# Reshaping a minibinder against flavin reductase

The binder covered a mixed surface on flavin reductase from a Clostridiales bacterium: a helix with exposed hydrophobic side chains and flanking lysines, several neighboring loops, and a patch where arginines lay among aromatic rings. The binder, an 85-residue miniprotein, met this surface with helix 1, helix 4 and its own loops.

Target sequence: MKNVAQSELFVQLEKHLSGKGCFLVTGKDQPNFMTIGWATAGIMWGKPVAMVAVRLSRYTHEKLDACKEFTICIPKDGELTKELAFAGVKSGRAFDKAAELNFRYLPAEKTAVPLLDRCSAAYECRVIYETEMHEAHLDPEIVKRFYREGDYHTLYFGEILACHQF

Starting binder sequence: SSEERVYELADMFLELVGKYVAQGNFLLPEEARKEVKKLIDEFEKQPLMDVSKMKKALKKGRSRDVMDAFFDAMRDWEKKIKKLQ

Co-folded model of the target and the binder:
């Protein structure tokens, strides 16, 4: 596990987010994960920050609200297609997804929230700001395409505490 | 073998539907629904495969529901195959 600057991971992050997604992990004592496709990373408040979006309905939403830490785990190129699909649609309320998909949780460097094995890179983050999307502030085309039945995302902005290349 | 064919169909299904789920699309577009229907018809030909949940989900075409039904069908099929071994 090699520590890197967040700028070294941005292309890799964007590539996977625009493809099959990445894993979002949260929860300290009983971790949970889900697949995400909506995130970005950059500079906010003079700090390296990653932003992730999580729908109100997802089990991960309540876990992240309680935990205030998360990790983003980037799959190796071309790998974990089934796992990303499963974690994207099945709830941690109903499944122990790590057991179901044969993942192991690995200790993180800075966060109590762990990393997933079988990935190529990771971010470790501490939530410093969160906000809910509001329909009135969204482009109507976005509402039509992604929010026909409501269930808006909460946006979580996490200070990046560490980045790893595996 | 029939087992190999089911896993081939599953890979095709994951590639087809997975991109819409990953992109956050609420509904599968019409072209994708047609292709998904063809895959479901192929699944139906396979021994012990119950496609009823996938057919039901496809009627509304919600991308996440279609993928969710696929995983349910695969789990059901795998349990049936395991009992025969």
């Amino acid at each position: 596990m090699k520590n890197v600057a967040q700028s070294e991971l941005f292309v890799q992050l964007e590539k996977h987010l625009s493809g099959k997604g990445c894993f979002l992990v949260t929860g300290k004592d009983q971790p949970n994960f889900m697949t995400i496709g909506w995130a970005t990373a950059g500079i906010m408040w003079g700090k390296p920050v990653a932003m992730v979006a999580v729908r109100l309905s997802r089990y991960t939403h309540e876990k992240l609200d309680a935990c205030k830490e998360f990790t983003i785990c980037i799959p190796k190129d071309g790998e974990l297609t089934k796992e990303l699909a499963f974690a994207g649609v099945k709830s941690g309320r109903a499944f122990d997804k790590a057991a179901e998909l044969n993942f192991r949780y690995l200790p993180a460097e800075k966060t109590a929230v762990p990393l997933l094995d079988r990935c190529s890179a990771a971010y470790e983050c501490r939530v410093i700001y969160e906000t809910e999307m509001h329909e009135a502030h969204l482009d109507p085309e976005i509402v039509k395409r992604f929010y026909r039945e409501g269930d808006y995302h909460t946006l979580y902005f996490g200070e990046i505490l560490a980045c790893h290349q595996f | 073998s029939s087992e190999e064919r089911v896993y081939e169909l599953a890979d095709m299904f994951l590639e087809l539907v997975g991109k819409y789920v990953a992109q956050g699309n609420f509904l599968l577009p019409e072209e994708a629904r047609k292709e998904v229907k063809k895959l479901i018809d192929e699944f139906e030909k396979q021994p012990l495969m119950d496609v009823s949940k996938m057919k039901k989900a496809l009627k509304k075409g919600r991308s996440r529901d279609v993928m969710d039904a696929f995983f349910d069908a695969m789990r059901d099929w795998e349990k049936k195959i395991k009992k025969l071994q």

All structures and outcomes here were computed rather than measured, with each effect judged by comparing predicted interfaces. Each mutant was made from, and compared with, the best design so far, called the parent.

## The target's hydrophobic helix

Phe71Tyr, in binder helix 4, was expected to make a far weaker binder. The phenylalanine had rested against target Lys82, Ala85, Phe86 and Val89, whereas the mutant could not be placed reliably on the target. Tyrosine adds only a hydroxyl, which may have been costly to bury on this largely nonpolar surface.

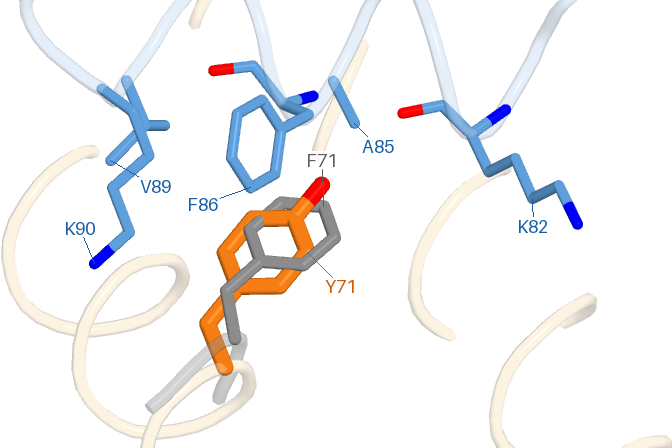
Binder Phe71Tyr beside target Lys82, Ala85, Phe86 and Val89, with the old side chain gray, the new one orange and target residues blue. Dashes in these pictures mark polar contacts in a single prediction; only those that persist from model to model count as bonds in the text.

Leu14Trp, in helix 1, gave a weaker predicted binder. Leucine had touched target Lys82, and tryptophan reached Thr81 as well. Although contacts formed elsewhere, binder Phe71 lost its contact with target Lys82, suggesting that the bulky ring disturbed neighboring packing.

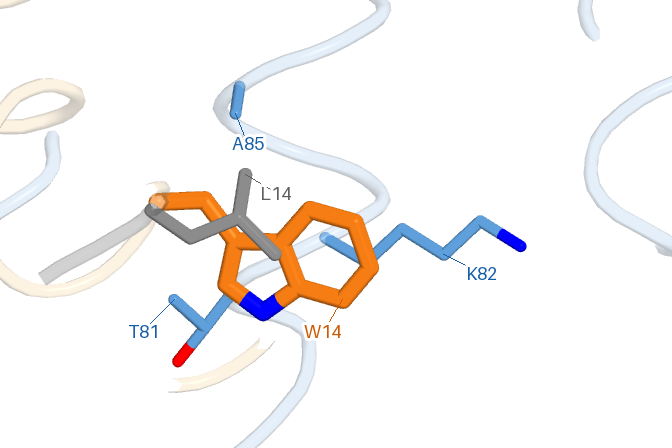
Binder Leu14Trp with target Thr81, Lys82 and Ala85.

The Leu14Phe/Arg75Tyr mutant was also expected to bind more weakly. Binder Phe14 spread across target Thr81, Lys82 and Ala85, and binder Phe71 again parted from that lysine. In helix 4, Arg75 had lain against target Phe95 and formed a salt bridge with Glu100, while tyrosine found no lasting partner. Either substitution could have been responsible.

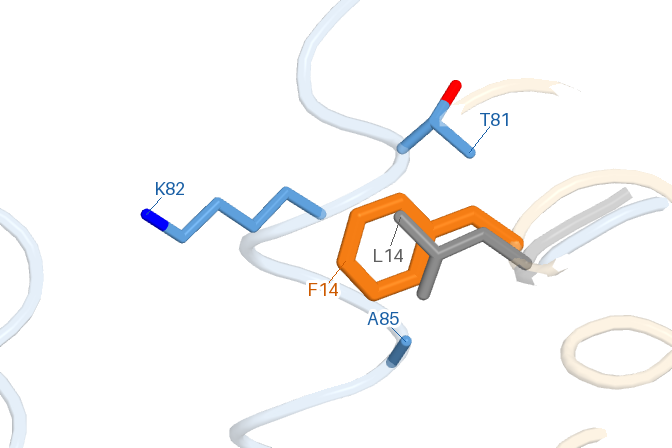
Binder Leu14Phe with target Thr81, Lys82 and Ala85.

A weaker binder was likewise predicted for Glu15His/Arg75Trp. In helix 1, histidine replaced the salt bridge to target Lys20 with a hydrogen bond and packing against Lys20 and Thr81. The tryptophan covered target Phe86, Lys90 and Phe95 but gave up the bridge to Glu100. The added packing may not have repaid the lost charge pairing.

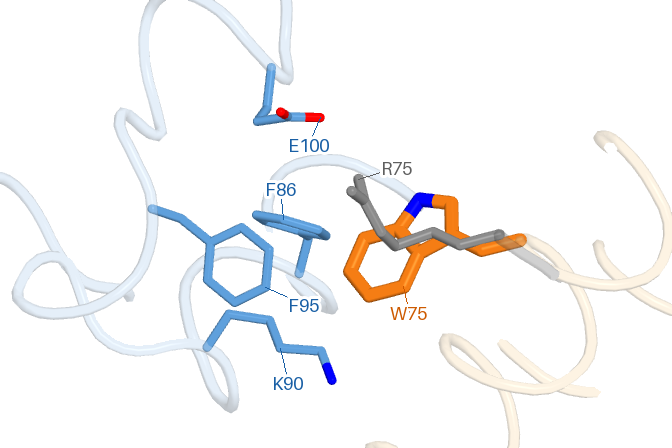
Binder Arg75Trp with target Phe86, Lys90, Phe95 and Glu100.

## The loop after helix 1 and the face of helix 4

Phe26Tyr, in the loop after binder helix 1, left predicted binding about the same. Both rings lay against target Arg148 and Glu149, and the hydroxyl added a hydrogen bond to the glutamate. Such bonds compete with water, which may explain the lack of benefit.

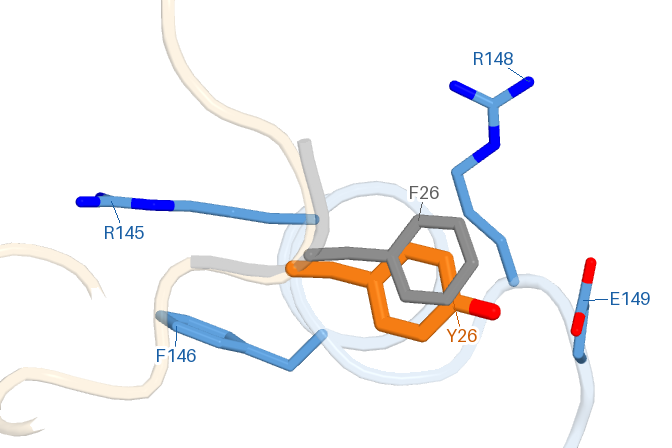
Binder Phe26Tyr with target Arg145, Phe146, Arg148 and Glu149.

Gln23Glu/Arg62Lys was expected to bind much like the parent. At the end of helix 1, Gln23 had only grazed the target, whereas glutamate made a salt bridge to target Arg145 and a backbone hydrogen bond to Trp38. Lysine at binder loop position 62 preserved the bridge to target Glu149. The new contacts brought no evident advantage.

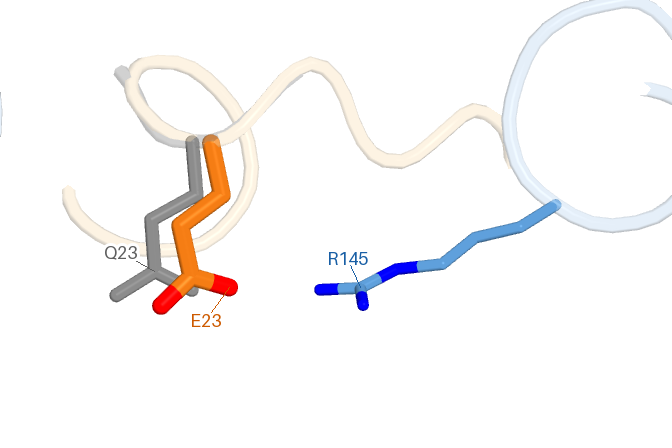
Binder Gln23Glu with target Arg145.

With Met67Lys/Phe71Leu, both in helix 4, the prediction was for a far weaker binder. No dependable arrangement of the complex emerged. Methionine had shared target Ala85 and Val89 with binder Phe71, so the pair plausibly put a charge on a hydrophobic patch while also altering its packing. Their effects could not be separated.

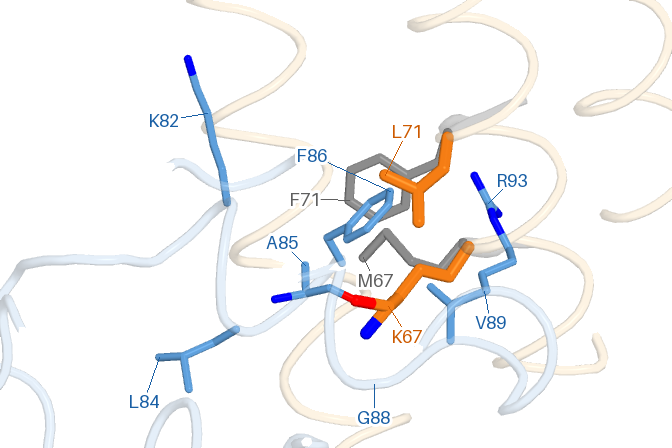
Binder Met67Lys/Phe71Leu with target residues including Lys82, Ala85, Phe86 and Val89.

Asn25Glu, in the loop after helix 1, was expected to make a stronger binder and became the new parent. Asparagine had merely brushed target Arg145 and Phe146. The longer, negatively charged glutamate formed a salt bridge with that arginine, the likely source of the gain. Binder Val21 also settled against target Val89.

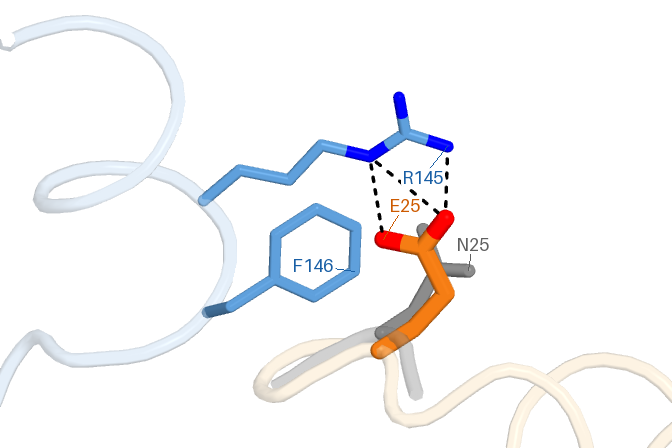
Binder Asn25Glu with target Arg145 and Phe146.

Phe26Met made no appreciable difference to predicted binding. The flexible methionine kept the contact with target Glu149 and exchanged Arg148 for Phe146, suggesting that this position did not need a ring.

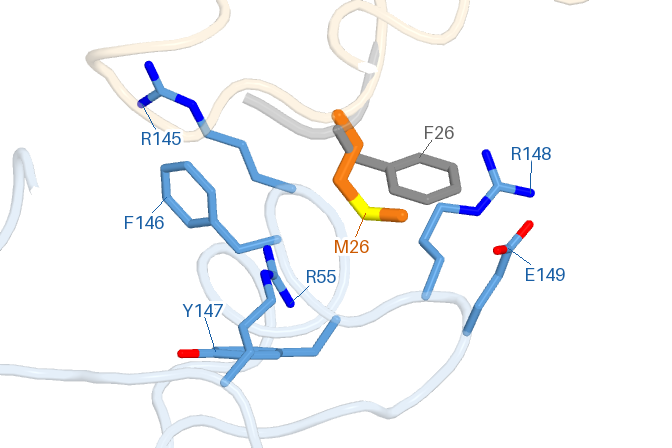
Binder Phe26Met with target residues including Phe146, Arg148 and Glu149.

The Arg75Gln mutant was expected to be neither stronger nor weaker. Glutamine lost the salt bridge to target Glu100 and only skimmed that residue and Phe86. The bridge therefore seemed dispensable in this parent, a reason for caution in blaming its loss for the earlier double mutants.

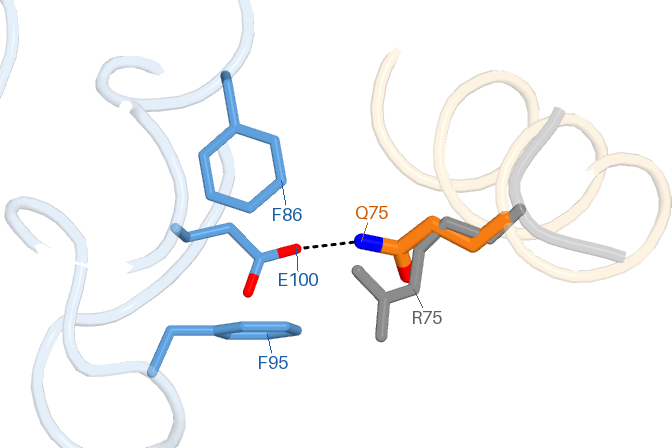
Binder Arg75Gln with target Phe86, Phe95 and Glu100.

Phe26Ala/Phe71Val also came out level with the parent in predicted binding. Alanine gave up the packing against target Arg148 and Glu149. Valine kept target Phe86 and gained Lys90, but left Lys82, Ala85 and Val89. The contacts did not explain this tolerance, though an aromatic residue at binder position 71 was evidently not essential here.

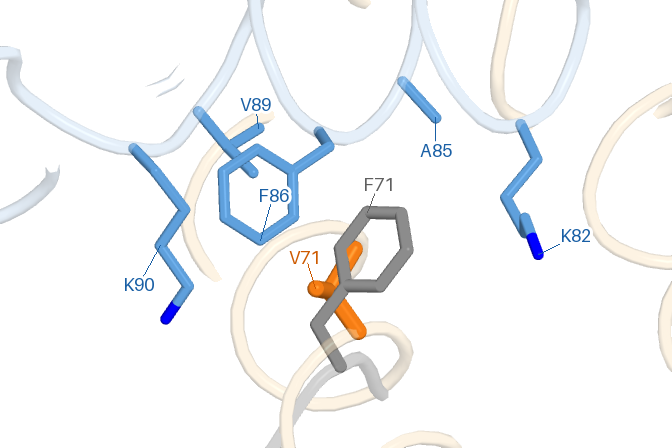
Binder Phe71Val with target Lys82, Ala85, Phe86, Val89 and Lys90.

Gly24Glu/Phe26Pro yielded a stronger predicted binder, and both loop substitutions were carried forward. Glycine had offered only a backbone hydrogen bond to target Arg55. Glutamate formed salt bridges with target Arg55 and Arg58, lay against Trp38 and His153, and hydrogen-bonded to the histidine. Proline sat against target Phe146 in place of Arg148 and Glu149. An acid probably suited this basic patch, and proline may have stiffened the loop, but neither was tested alone.

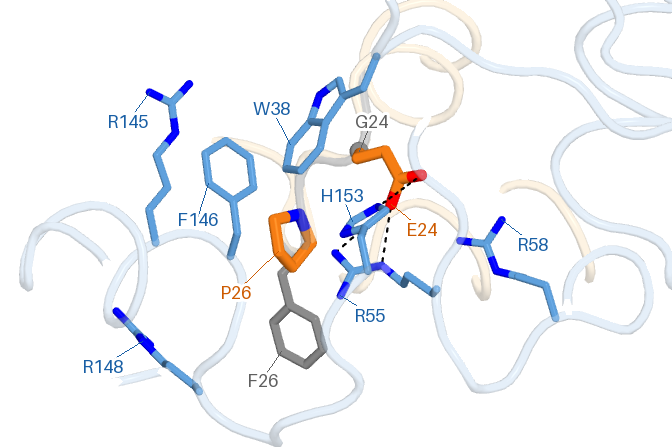
Binder Gly24Glu/Phe26Pro with target residues including Trp38, Arg55, Arg58, Phe146 and His153.

## Along helices 1 and 4

Arg64Leu, in helix 4, was expected to bind about as well as the parent. Leucine kept the contact with target Val89 and removed a positive charge near Arg58. However, the hydrogen bond to the target Gly88 backbone disappeared, as did the bridge from binder Glu24 to target Arg58. Gains and losses may have canceled.

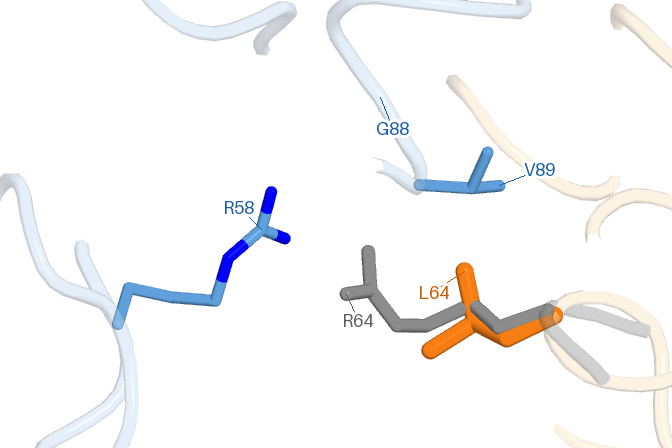
Binder Arg64Leu with target Arg58, Gly88 and Val89.

Gly18Ala/Lys79Arg was expected to be a stronger binder and took over as parent. In helix 1, glycine had made no steady contact, and alanine only lightly touched target Lys20, Thr81 and Ala85. Neither residue at position 79, in helix 4, engaged the target steadily. Binder Glu24 lost its bridge to target Arg58, and binder Glu25 its contact with target Phe146, so the contacts did not account for the gain. Alanine favors helices more than glycine does and may have steadied helix 1, though its effect was not isolated.

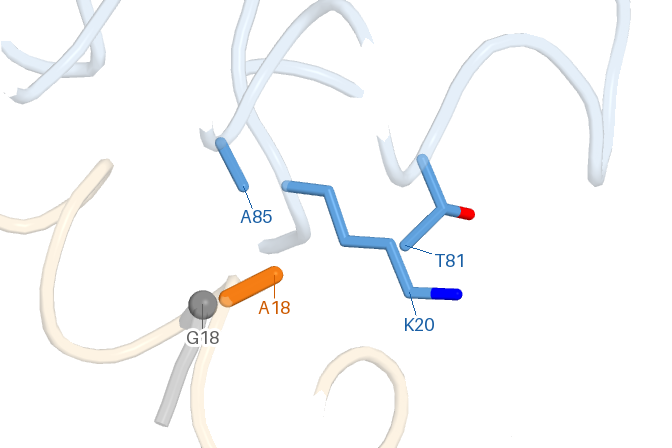
Binder Gly18Ala with target Lys20, Thr81 and Ala85.

Predicted binding was essentially unchanged by Lys19Thr/Leu27Asp. In helix 1, threonine rested against target Gly19, which lysine had barely reached. Binder Gln23 shifted its hydrogen bond from the backbone of target Ser18 to that of Leu17. Binder loop position 27 had no stable partner before or after.

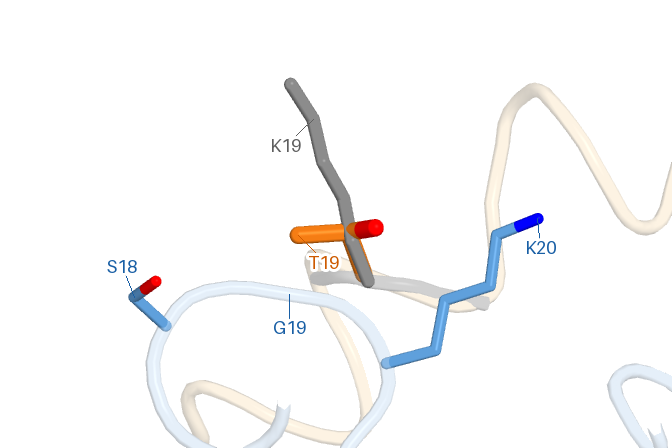
Binder Lys19Thr with target Ser18, Gly19 and Lys20.

Leu14Ile/Arg64Glu was expected to match the parent. Isoleucine kept target Lys82 and added Thr81. Glutamate turned the like-charge encounter with target Arg58 into a salt bridge but, as leucine had, lost the hydrogen bond to Gly88, perhaps another even trade.

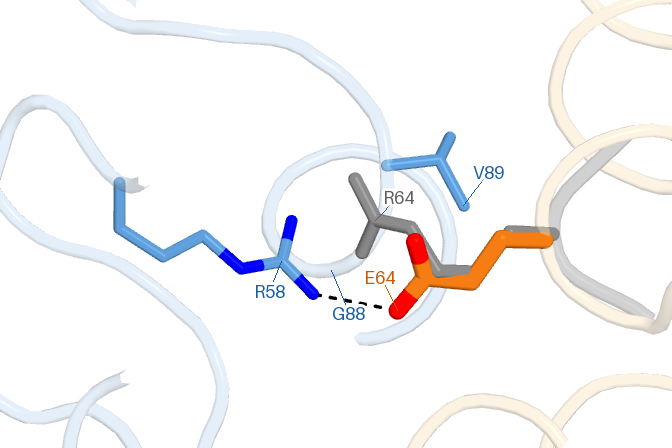
Binder Arg64Glu with target Arg58, Gly88 and Val89.

For Glu15Asp/Phe71Met, the expectation was a weaker binder. The shorter aspartate still paired with target Lys20, while methionine retained target Ala85 and Phe86 but lost Lys82 and Val89. Because valine had shed those contacts in a tolerated mutant, reduced packing was an incomplete explanation, and the shorter acid may also have mattered.

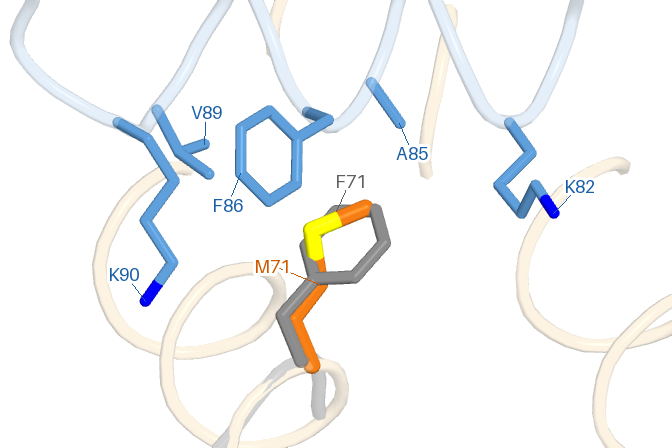
Binder Phe71Met with target Lys82, Ala85, Phe86, Val89 and Lys90.

Lys19Thr alone gave a binder of similar predicted strength. Threonine again met target Gly19, and binder Gln23 again switched its hydrogen bond from target Ser18 to Leu17, apparently exchanging one comparable interaction for another.

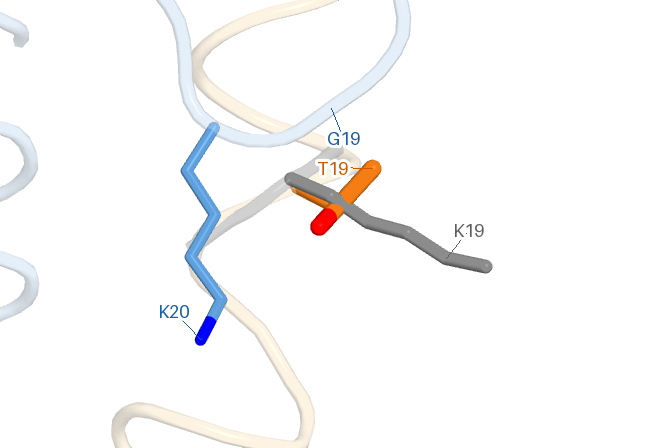
Binder Lys19Thr with target Gly19 and Lys20.

## The whole interface

The best design carried Gly18Ala/Gly24Glu/Asn25Glu/Phe26Pro/Lys79Arg. It was expected to be a far stronger binder than the starting design, and its interface was predicted with confidence.

Final binder sequence: SSEERVYELADMFLELVAKYVAQEEPLLPEEARKEVKKLIDEFEKQPLMDVSKMKKALKKGRSRDVMDAFFDAMRDWERKIKKLQ

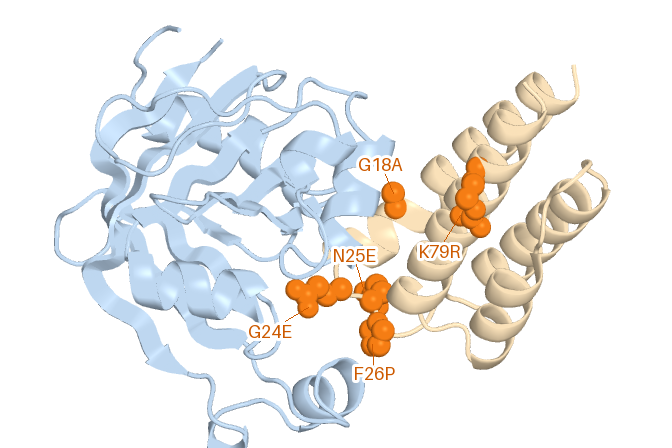
The final complex, with the target pale blue, the binder pale orange and side chains that differ from the start as orange spheres.

The predictions favored acidic binder residues facing the target's arginines. The clearest case was binder Glu25 against target Arg145. Binder Glu24, beside target Arg55 and His153, was favored together with binder Pro26, at a position that accepted varied side chains. Binder Ala18 and Arg79 were favored as a pair despite making little contact.

On the target's hydrophobic helix, the predictions favored keeping binder Leu14, Met67 and Phe71 as nonpolar contacts. Around them, the best design retained binder Glu15 opposite target Lys20, and binder Asp68 and Asp72, which were never varied, opposite target Lys90. Binder positions 19 and 64 were permissive, and 75 accepted glutamine. The predictions argued against tyrosine at binder position 71 and tryptophan at 14 and, less certainly because these came in pairs, against lysine at 67, leucine or methionine at 71, phenylalanine at 14, aromatic rings at 75 and replacing Glu15.